Designing a minibinder against a BrnT family toxin

The chemical problem at this site is to cover exposed β-strands bearing aromatic and branched hydrophobic side chains while accommodating the charged and polar groups around them. The target is a BrnT family toxin from Moraxellaceae. All structures and binding effects here are inferred by computation, not observed.

Target sequence: MDCLELFMIFEWDENKNRSNIQKHKVSFDQAKDIFGVQTTIFVQDEIVDGEQRWKAIGTYNGISYLLVVHTYHSDDGEEYIRIISARKLSTGELTRWLS

Starting binder, 94 residues: QPGLIKAAFRVPLGGNSRFAEVELEFESEDRVTAHVRLRDGREAVLRLERTPDGWVARVVEASPEITAEEARQLEERLEATAELAFAVARAERQ

Modelled complex:
Amino acid sequence: MDCLELFMIFEWDENKNRSNIQKHKVSFDQAKDIFGVQTTIFVQDEIVDGEQRWKAIGTYNGISYLLVVHTYHSDDGEEYIRIISARKLSTGELTRWLS
Amino acid sequence: QPGLIKAAFRVPLGGNSRFAEVELEFESEDRVTAHVRLRDGREAVLRLERTPDGWVARVVEASPEITAEEARQLEERLEATAELAFAVARAERQ
């Protein structure tokens, strides 16, 4: 089985996942799907408490784009991705960014 | 106006790196130089130019150990992601 998912291990705080669903209608389980999509980009974000954050921006359905704030580290050939927040990009953001 | 933006993207399977760090140097809205560094230390420089049909990428410099297939994959990957990546990078700089 040739699957890129075998190299990524996702983790998150379940309380943050529940809060994110309430606020943004996106679960972290949904958000992880964009990490396997080849057109997803990663842009360096802020450093918080000594930890470098990144924004992953991509789409898994070709219609809605997600912005996923996360951190990552590599250990022993595996990549550990901790999802911090996830939301859909607004129509205004998409228009500004893709026009 | 030129600027330096740090980004990353996934590289194709077959290499030692799953992510390549990229520093983008905007020469204009239509012309970007991308400095790519793989996790194993190999480097490449790509020139991207905007055309009516999208962005076109060409490797102009690369470490000797980067194969032709890897160079092509870097070109294809940057072409596929350029529109979104550059839009986001420009928005982050304002």
């Amino acid at each position: 089985m040739d699957c890129l998912e075998l190299f990524m291990i996702f983790e998150w705080d379940e309380n943050k996942n529940r809060s994110n669903i309430q606020k943004h209608k996106v679960s972290f389980d949904q958000a992880k799907d964009i990490f396997g999509v080849q057109t997803t980009i990663f842009v360096q974000d802020e450093i918080v408490d000594g930890e470098q954050r990144w924004k992953a921006i991509g789409t898994y359905n070709g219609i809605s784009y997600l912005l996923v704030v996360h951190t990552y580290h590599s250990d022993d050939g595996e990549e550990y991705i901790r999802i911090i927040s996830a939301r859909k990009l607004s129509t205004g953001e998409l228009t500004r960014w893709l026009s | 106006q030129p600027g330096l933006i740090k980004a990353a993207f996934r590289v194709p399977l077959g290499g030692n790196s799953r992510f390549a760090e990229v520093e983008l140097e905007f020469e204009s809205e239509d012309r970007v130089t991308a400095h790519v560094r793989l996790r194993d230390g190999r480097e490449a420089v790509l020139r991207l130019e905007r055309t009516p049909d999208g962005w076109v990428a060409r490797v102009v410099e690369a470490s000797p150990e980067i194969t032709a297939e890897e160079a092509r994959q870097l070109e294809e990957r940057l072409e596929a992601t350029a529109e979104l990546a550059f839009a986001v990078a420009r928005a982050e700089r304002q």

In the starting model, the binder's first strand pairs with the target's backbone at Phe42, its second strand lies alongside, and its helix covers target Ile41, Ile57 and Trp97. Every edit is to the binder. Each mutant is made from, and compared with, the best design so far, called the template.

1. Would changing arginine 10 to tryptophan and phenylalanine 19 to arginine be preferred over the template for engaging the target? Result: yes, predicted binding is far better, and both edits enter the template. On the first strand, Trp10 keeps arginine's hydrogen bond to the target's Phe35 backbone and its packing on Leu4 and Phe42, adding Met8, Phe35 and Gln38. On the second, Arg19 still touches target Phe42, trades Glu79 for Tyr72 and hydrogen-bonds to His70. A broad ring plausibly suits the greasier patch and arginine its polar edge, though their contributions cannot be separated.

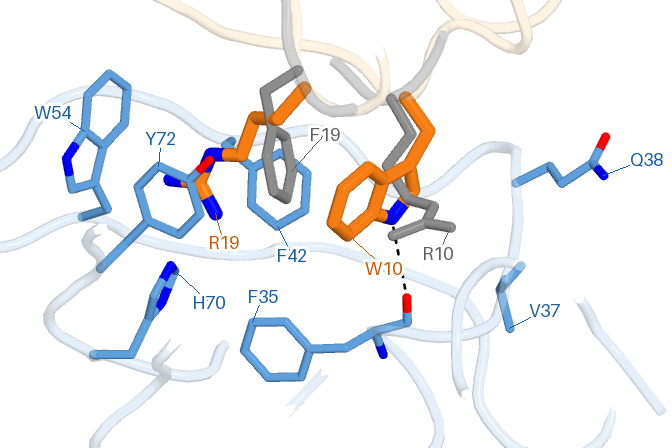
Arginine 10 to tryptophan and phenylalanine 19 to arginine near target Phe35, Phe42, His70 and Tyr72, with old side chains gray, new ones orange and target residues blue. Only one of the repeated predictions is pictured each time, with dashes for its possible hydrogen bonds; the description keeps to bonds found in a majority of the models.

2. Claim: changing arginine 19 to tyrosine and alanine 85 to leucine leaves binding about equal. True or false? Result: false; predicted binding is far worse, so the template stays. Tyr19 reproduces arginine's contacts, and Leu85, on the helix, rests on target Ile41 as alanine does. The damage may be indirect: binder Trp10 loses target Gln38 and its Phe35 hydrogen bond, while binder Val88 loses target Val43.

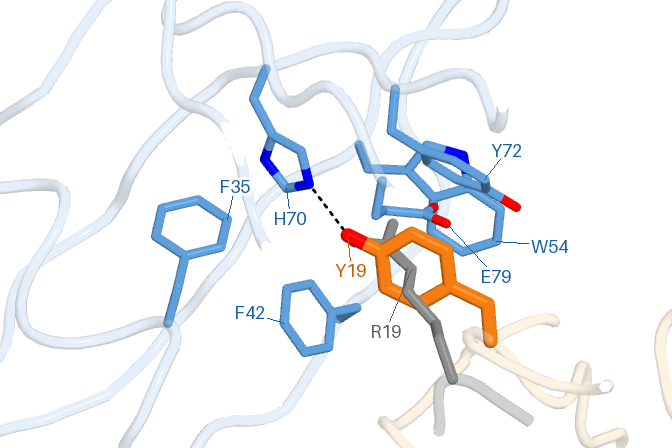
Arginine 19 to tyrosine near target Phe42, His70 and Tyr72.

3. What is the expected outcome of arginine 39 to methionine with glutamate 83 to glycine? Result: probably unchanged binding, and neither edit is kept. The binder's loop gives up a hydrogen bond to target Ser74 and a salt bridge to Glu79, while helix position 83 only grazes the target either way. Those polar links seem dispensable, perhaps because water competes for them.

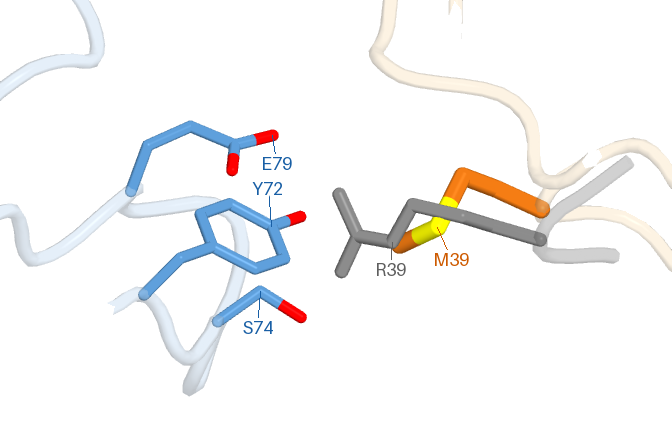
Arginine 39 to methionine near target Tyr72, Ser74 and Glu79.

4. Would arginine 39 to tyrosine with valine 88 to aspartate be preferred over the template? Result: no, the template is predicted to bind far better and remains. Tyr39 makes no lasting contact. On the helix, Asp88 gains a salt bridge to target Lys55 and keeps Trp97, but abandons Val43 and Ile57. Since mutant 3 tolerates losing Arg39, a charge in this hydrophobic patch is the likelier culprit.

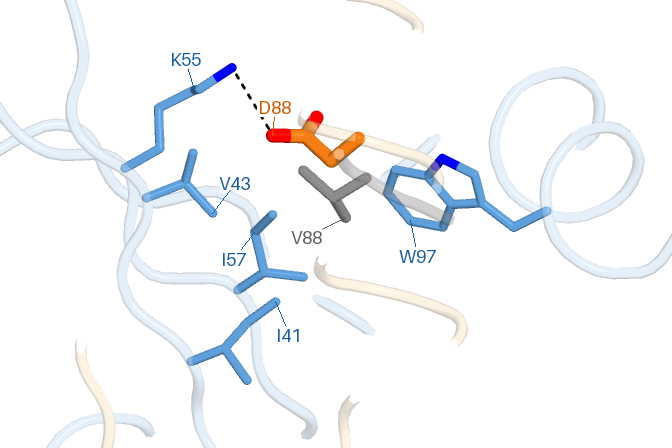
Valine 88 to aspartate near target Val43, Lys55, Ile57 and Trp97.

5. Claim: arginine 19 to leucine with arginine 77 to lysine binds about as well as the template. True or false? Result: false; modelled binding is far worse, and both are dropped. Leu19 leaves target Phe42, His70 and Tyr72. On the helix, Lys77 holds only the backbone of target Gln38, where arginine also grips the side chain. The binder shifts and its Trp10 loses the backbone hydrogen bond, suggesting that one or both arginines steady the pose.

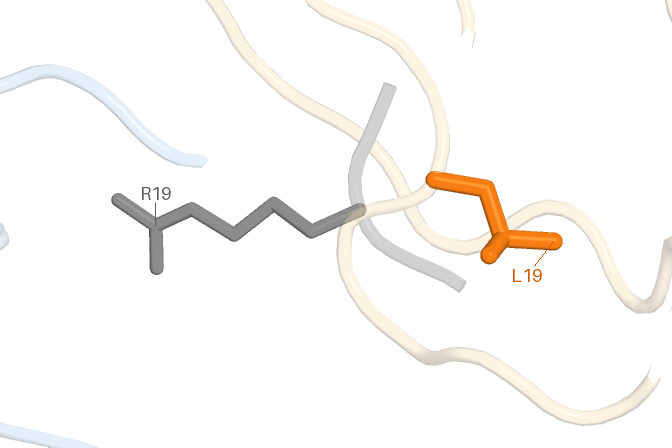
Arginine 19 to leucine, with the old binder laid onto the new pose and no target residue near enough to draw.

6. What is the expected outcome of phenylalanine 9 to tryptophan with arginine 77 to tyrosine? Result: probably greatly diminished binding, so the template stands. Either ring at first-strand position 9 just brushes the target. Tyr77 forfeits arginine's hydrogen bonds to target Gln38, and binder Trp10 again loses its backbone bond. Arginine's flexible reach and multiple donors may be hard to replace.

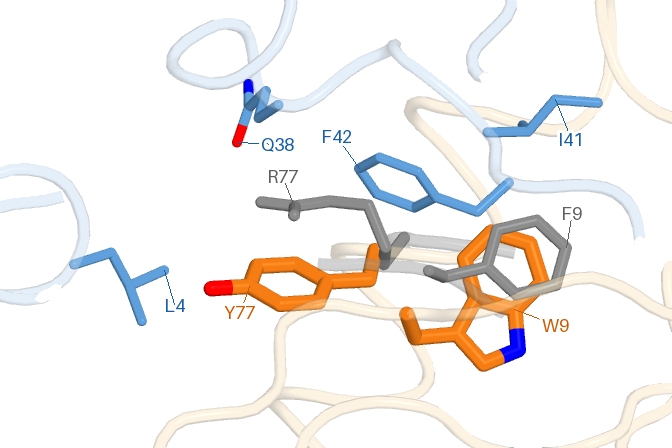
Arginine 77 to tyrosine and phenylalanine 9 to tryptophan near target Gln38, Ile41 and Phe42.

7. Would alanine 80 to asparagine with alanine 85 to valine be preferred? Result: no, the template is predicted to bind better and is retained. Asn80 loses a faint contact with target Thr39, and Val85 still rests on target Ile41. The contacts explain little, although both new residues are generally poorer helix formers than alanine.

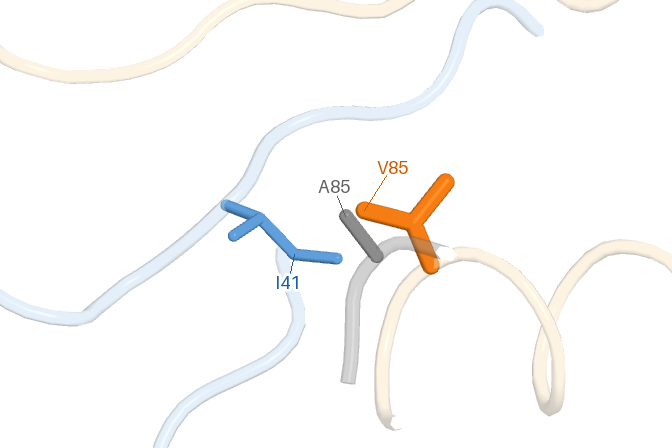
Alanine 85 to valine beside target Ile41.

8. Claim: arginine 18 to tyrosine with leucine 84 to tryptophan binds about as well as the template. True or false? Result: true in the prediction, so the template is unchanged. Second-strand Tyr18 gives up target Leu4, Phe7 and Glu79. On the helix, Trp84 keeps leucine's packing on target Ile41, Ile57, Tyr65 and Leu98 and hydrogen-bonds to the Thr39 backbone. The larger ring apparently fits, though neighbouring helix residues lose some packing.

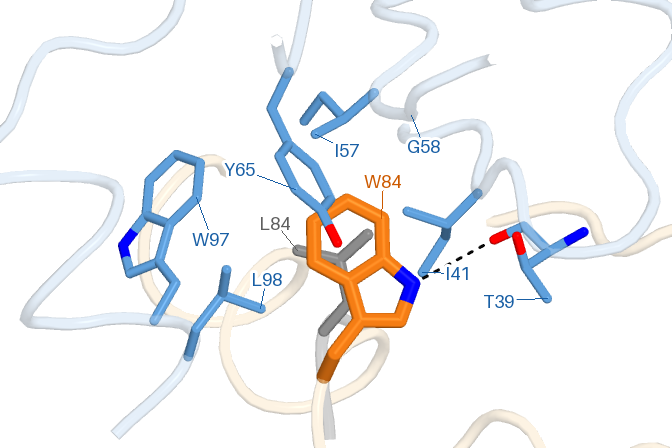
Leucine 84 to tryptophan near target Thr39, Ile41, Ile57, Tyr65 and Leu98.

9. What is the expected outcome of arginine 19 to proline with glutamate 83 to arginine? Result: probably much weaker binding, and neither edit survives. Arg83 reaches the target's Leu98 backbone, but Pro19 makes no stable contact, the binder moves, and its Trp10 loses target Met8 and the Phe35 bond. Proline lacks both arginine's reach and a backbone NH, so it may also distort the strand.

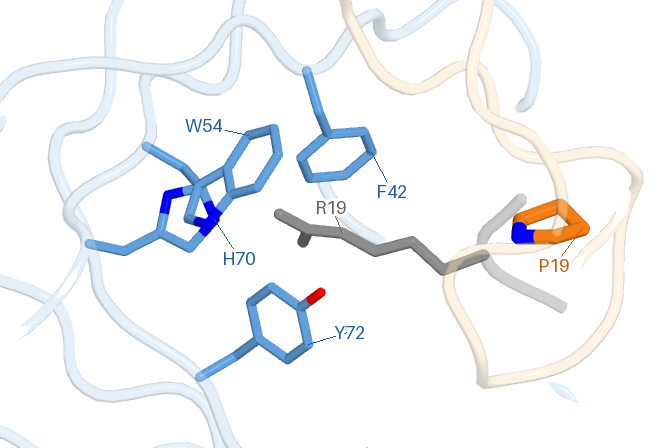
Arginine 19 to proline near target Phe42, His70 and Tyr72.

10. Would arginine 18 to leucine with threonine 81 to valine be preferred? Result: no; neither design is predicted to bind better, and the template stays. Leu18 only skims target Leu6, again suggesting that Arg18's contacts matter little. On the helix, Val81 resembles threonine in shape and keeps target Thr39 and Ile41, so the hydroxyl seems unnecessary.

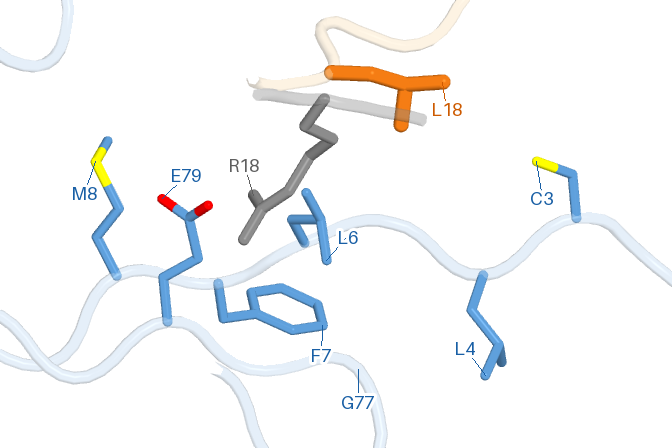
Arginine 18 to leucine near target Leu4, Leu6, Phe7 and Glu79.

11. Claim: alanine 7 to serine with alanine 91 to histidine leaves binding about equal. True or false? Result: false; computed binding is worse, and both are discarded. First-strand Ser7 remains marginal. On the helix, His91 adds packing on target Arg96 and a hydrogen bond to Trp97, yet binder Trp10 trades target Leu4 and Gln38 for Glu79. That rearrangement may outweigh the local gain.

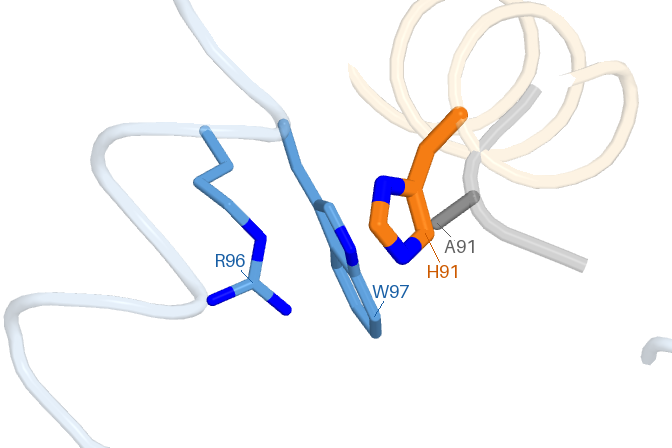
Alanine 91 to histidine beside target Arg96 and Trp97.

12. What is the expected outcome of tryptophan 10 to tyrosine with arginine 19 to histidine? Result: probably sharply diminished binding, so the template holds. Tyr10 keeps target Met8, Phe35 and Phe42 but loses Leu4, Gln38 and the backbone hydrogen bond. His19 retains only target Tyr72. Tyrosine lacks the indole's breadth and NH, and histidine lacks arginine's length; either could be responsible.

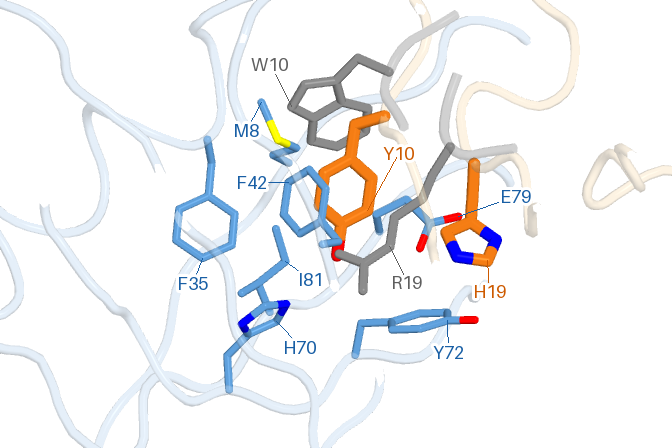
Tryptophan 10 to tyrosine and arginine 19 to histidine near target Met8, Phe35, Phe42, His70 and Tyr72.

13. Would alanine 80 to valine with threonine 81 to aspartate be preferred? Result: no, the template is predicted to bind far better and stays. Both helix positions lose target Thr39, leaving Asp81 against target Ile41. Since valine is tolerated at 81, the cost may come from a carboxylate facing hydrocarbon, though Val80 could contribute.

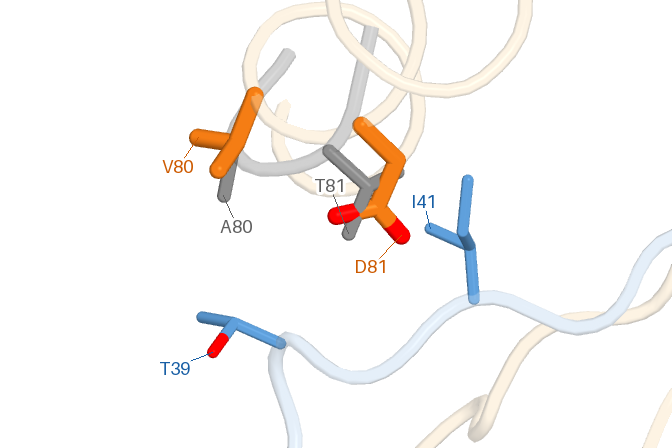
Threonine 81 to aspartate and alanine 80 to valine near target Thr39 and Ile41.

14. Claim: alanine 8 to valine with leucine 84 to isoleucine binds about as well as the template. True or false? Result: false; the prediction is far worse, and both are rejected. The mutant cannot be placed reliably, so contacts offer no explanation. In the template, binder Ala8 pairs with target Phe42 and touches Trp54, while binder Leu84 covers the target's Ile41 patch. Branching next to the backbone might crowd either spot.

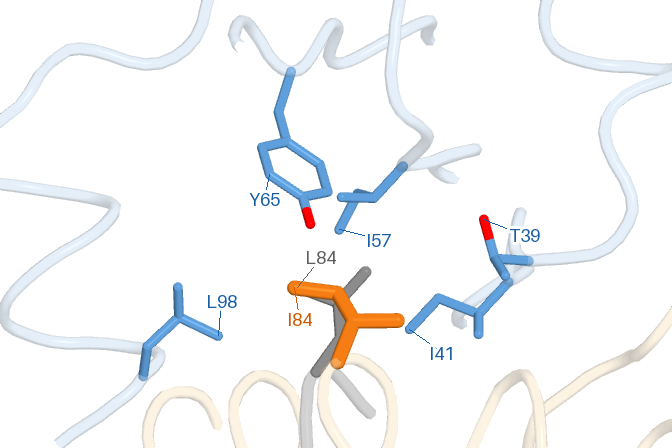
Leucine 84 to isoleucine near target Ile41, Ile57, Tyr65 and Leu98.

15. What is the expected outcome of arginine 19 to tryptophan with threonine 81 to valine? Result: probably diminished binding, leaving the template in place. Trp19 keeps only target Phe42, and Val81 only target Ile41. The pose changes, and binder Ala8 loses its packing. Because mutant 10 tolerates Val81, the bulky, rigid ring at 19 is the likelier cause.

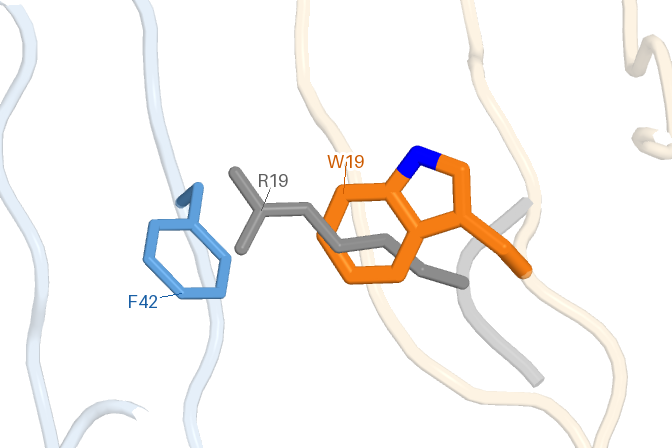
Arginine 19 to tryptophan beside target Phe42, with the old binder laid onto the new pose.

16. Would alanine 8 to leucine with glutamate 92 to methionine be preferred? Result: no, predicted binding favors the template, which remains. Leu8 preserves alanine's strand pairing and packing and adds target Tyr72. On the helix, Met92 exchanges a salt bridge with target Lys55 for packing on Val43. The lost charge pair or crowding at 8 could explain the decline.

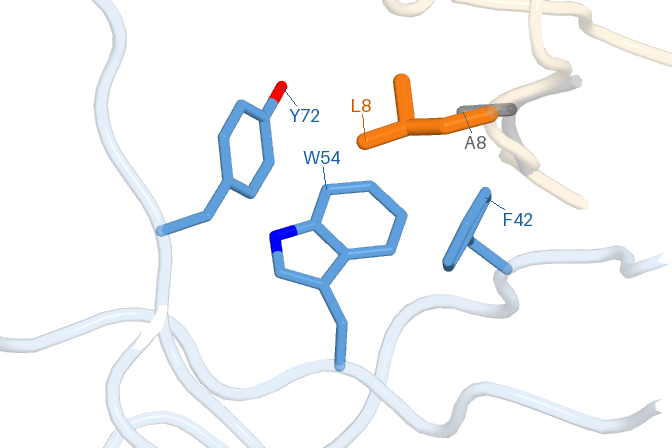
Alanine 8 to leucine near target Phe42, Trp54 and Tyr72.

17. Claim: alanine 7 to leucine with alanine 85 to methionine leaves binding about equal. True or false? Result: false; predicted binding is better, and both edits join the template. Leu7 adds a light touch on target Ile41, Met85 packs on that residue as alanine does, and binder Arg19 gains packing on target His70. The contacts change too little to explain much, though the longer side chains may together enclose Ile41 more snugly.

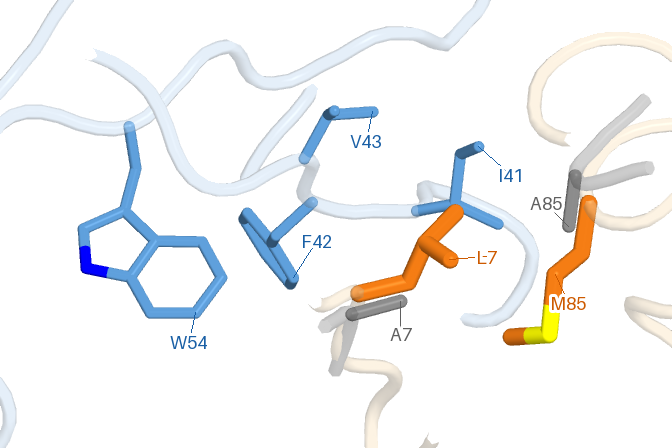
Alanine 7 to leucine and alanine 85 to methionine near target Ile41, Phe42, Val43 and Trp54.

18. What is the expected outcome of arginine 18 to glutamine with glutamate 21 to histidine? Result: probably improved binding, and both are carried forward. Gln18 loses contacts that are already faint. On the same strand, His21 packs on target Trp54 and hydrogen-bonds to Tyr72, which glutamate merely grazes; a polar ring plausibly suits this aromatic pair. Binder Ser17 also gains a backbone hydrogen bond with target Glu5. Neither edit is tested alone.

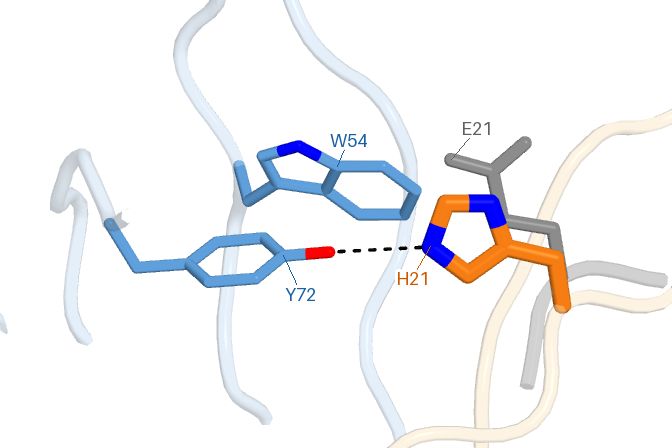
Glutamate 21 to histidine beside target Trp54 and Tyr72.

19. Would phenylalanine 9 to histidine with serine 17 to methionine be preferred? Result: no, the template is predicted to bind far better and is kept. In the binder's loop, Met17 adds target Leu6 but loses the backbone bond with Glu5. His9 remains peripheral, yet binder Trp10 loses target Leu4 and binder Met85 loses target Ile41. Either edit may disturb how its neighbours are presented.

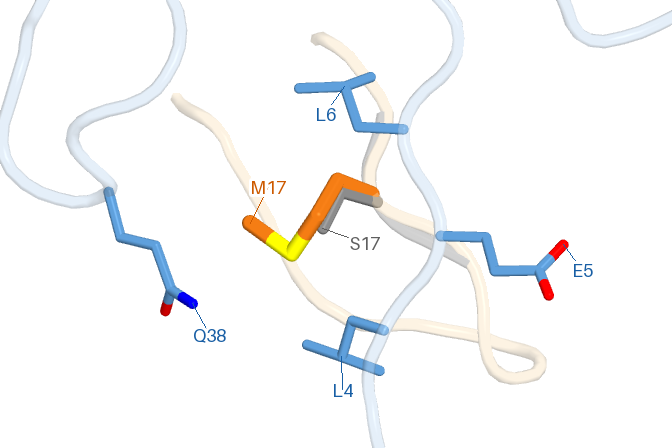
Serine 17 to methionine near target Leu4, Glu5 and Leu6.

The best design overall is mutant 18, predicted to bind far better than the start, with a confidently modelled interface. It carries Leu7, Trp10, Gln18, Arg19, His21 and Met85.

Final binder: QPGLIKLAFWVPLGGNSQRAHVELEFESEDRVTAHVRLRDGREAVLRLERTPDGWVARVVEASPEITAEEARQLEERLEATAELMFAVARAERQ

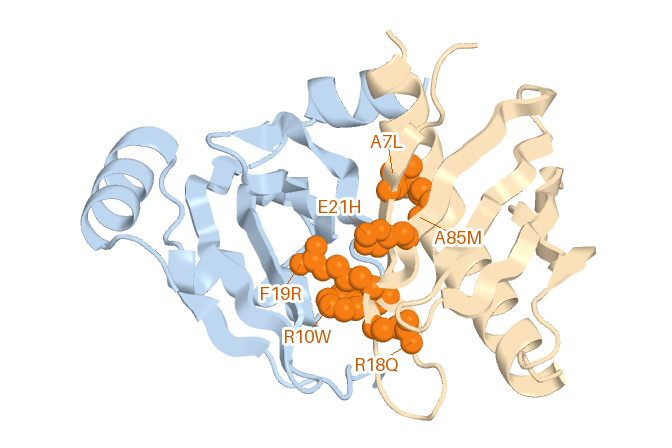
The final complex, with the target pale blue, the binder pale orange and side chains differing from the start as orange spheres.

The predictions favor a binder strand that pairs with target Phe42 and Gln44 through Ala8 and Lys6, with a small side chain at 8. They favor tryptophan at 10, covering the target's Phe42 region and bonding to its Phe35 backbone. Nearby, binder Arg19 spans target Phe42, His70, Tyr72 and Glu79, binder His21 meets target Trp54 and Tyr72, and binder Ser17 pairs with target Glu5.

On the helix, they favor uncharged side chains against target Ile41, Ile57 and Trp97: threonine or valine at 81, leucine or tryptophan at 84, methionine at 85 alongside Leu7, and valine at 88. Charges suit the margins, with binder Arg77 at target Gln38 and binder Glu92 at target Lys55. Binder positions 18 and 39 appear permissive.

With the caution that all edits come in pairs, the predictions argue against aspartate at 81 or 88, replacing Arg19 or Arg77, enlarging Ala8, and gaining a peripheral contact at the cost of Trp10's fit.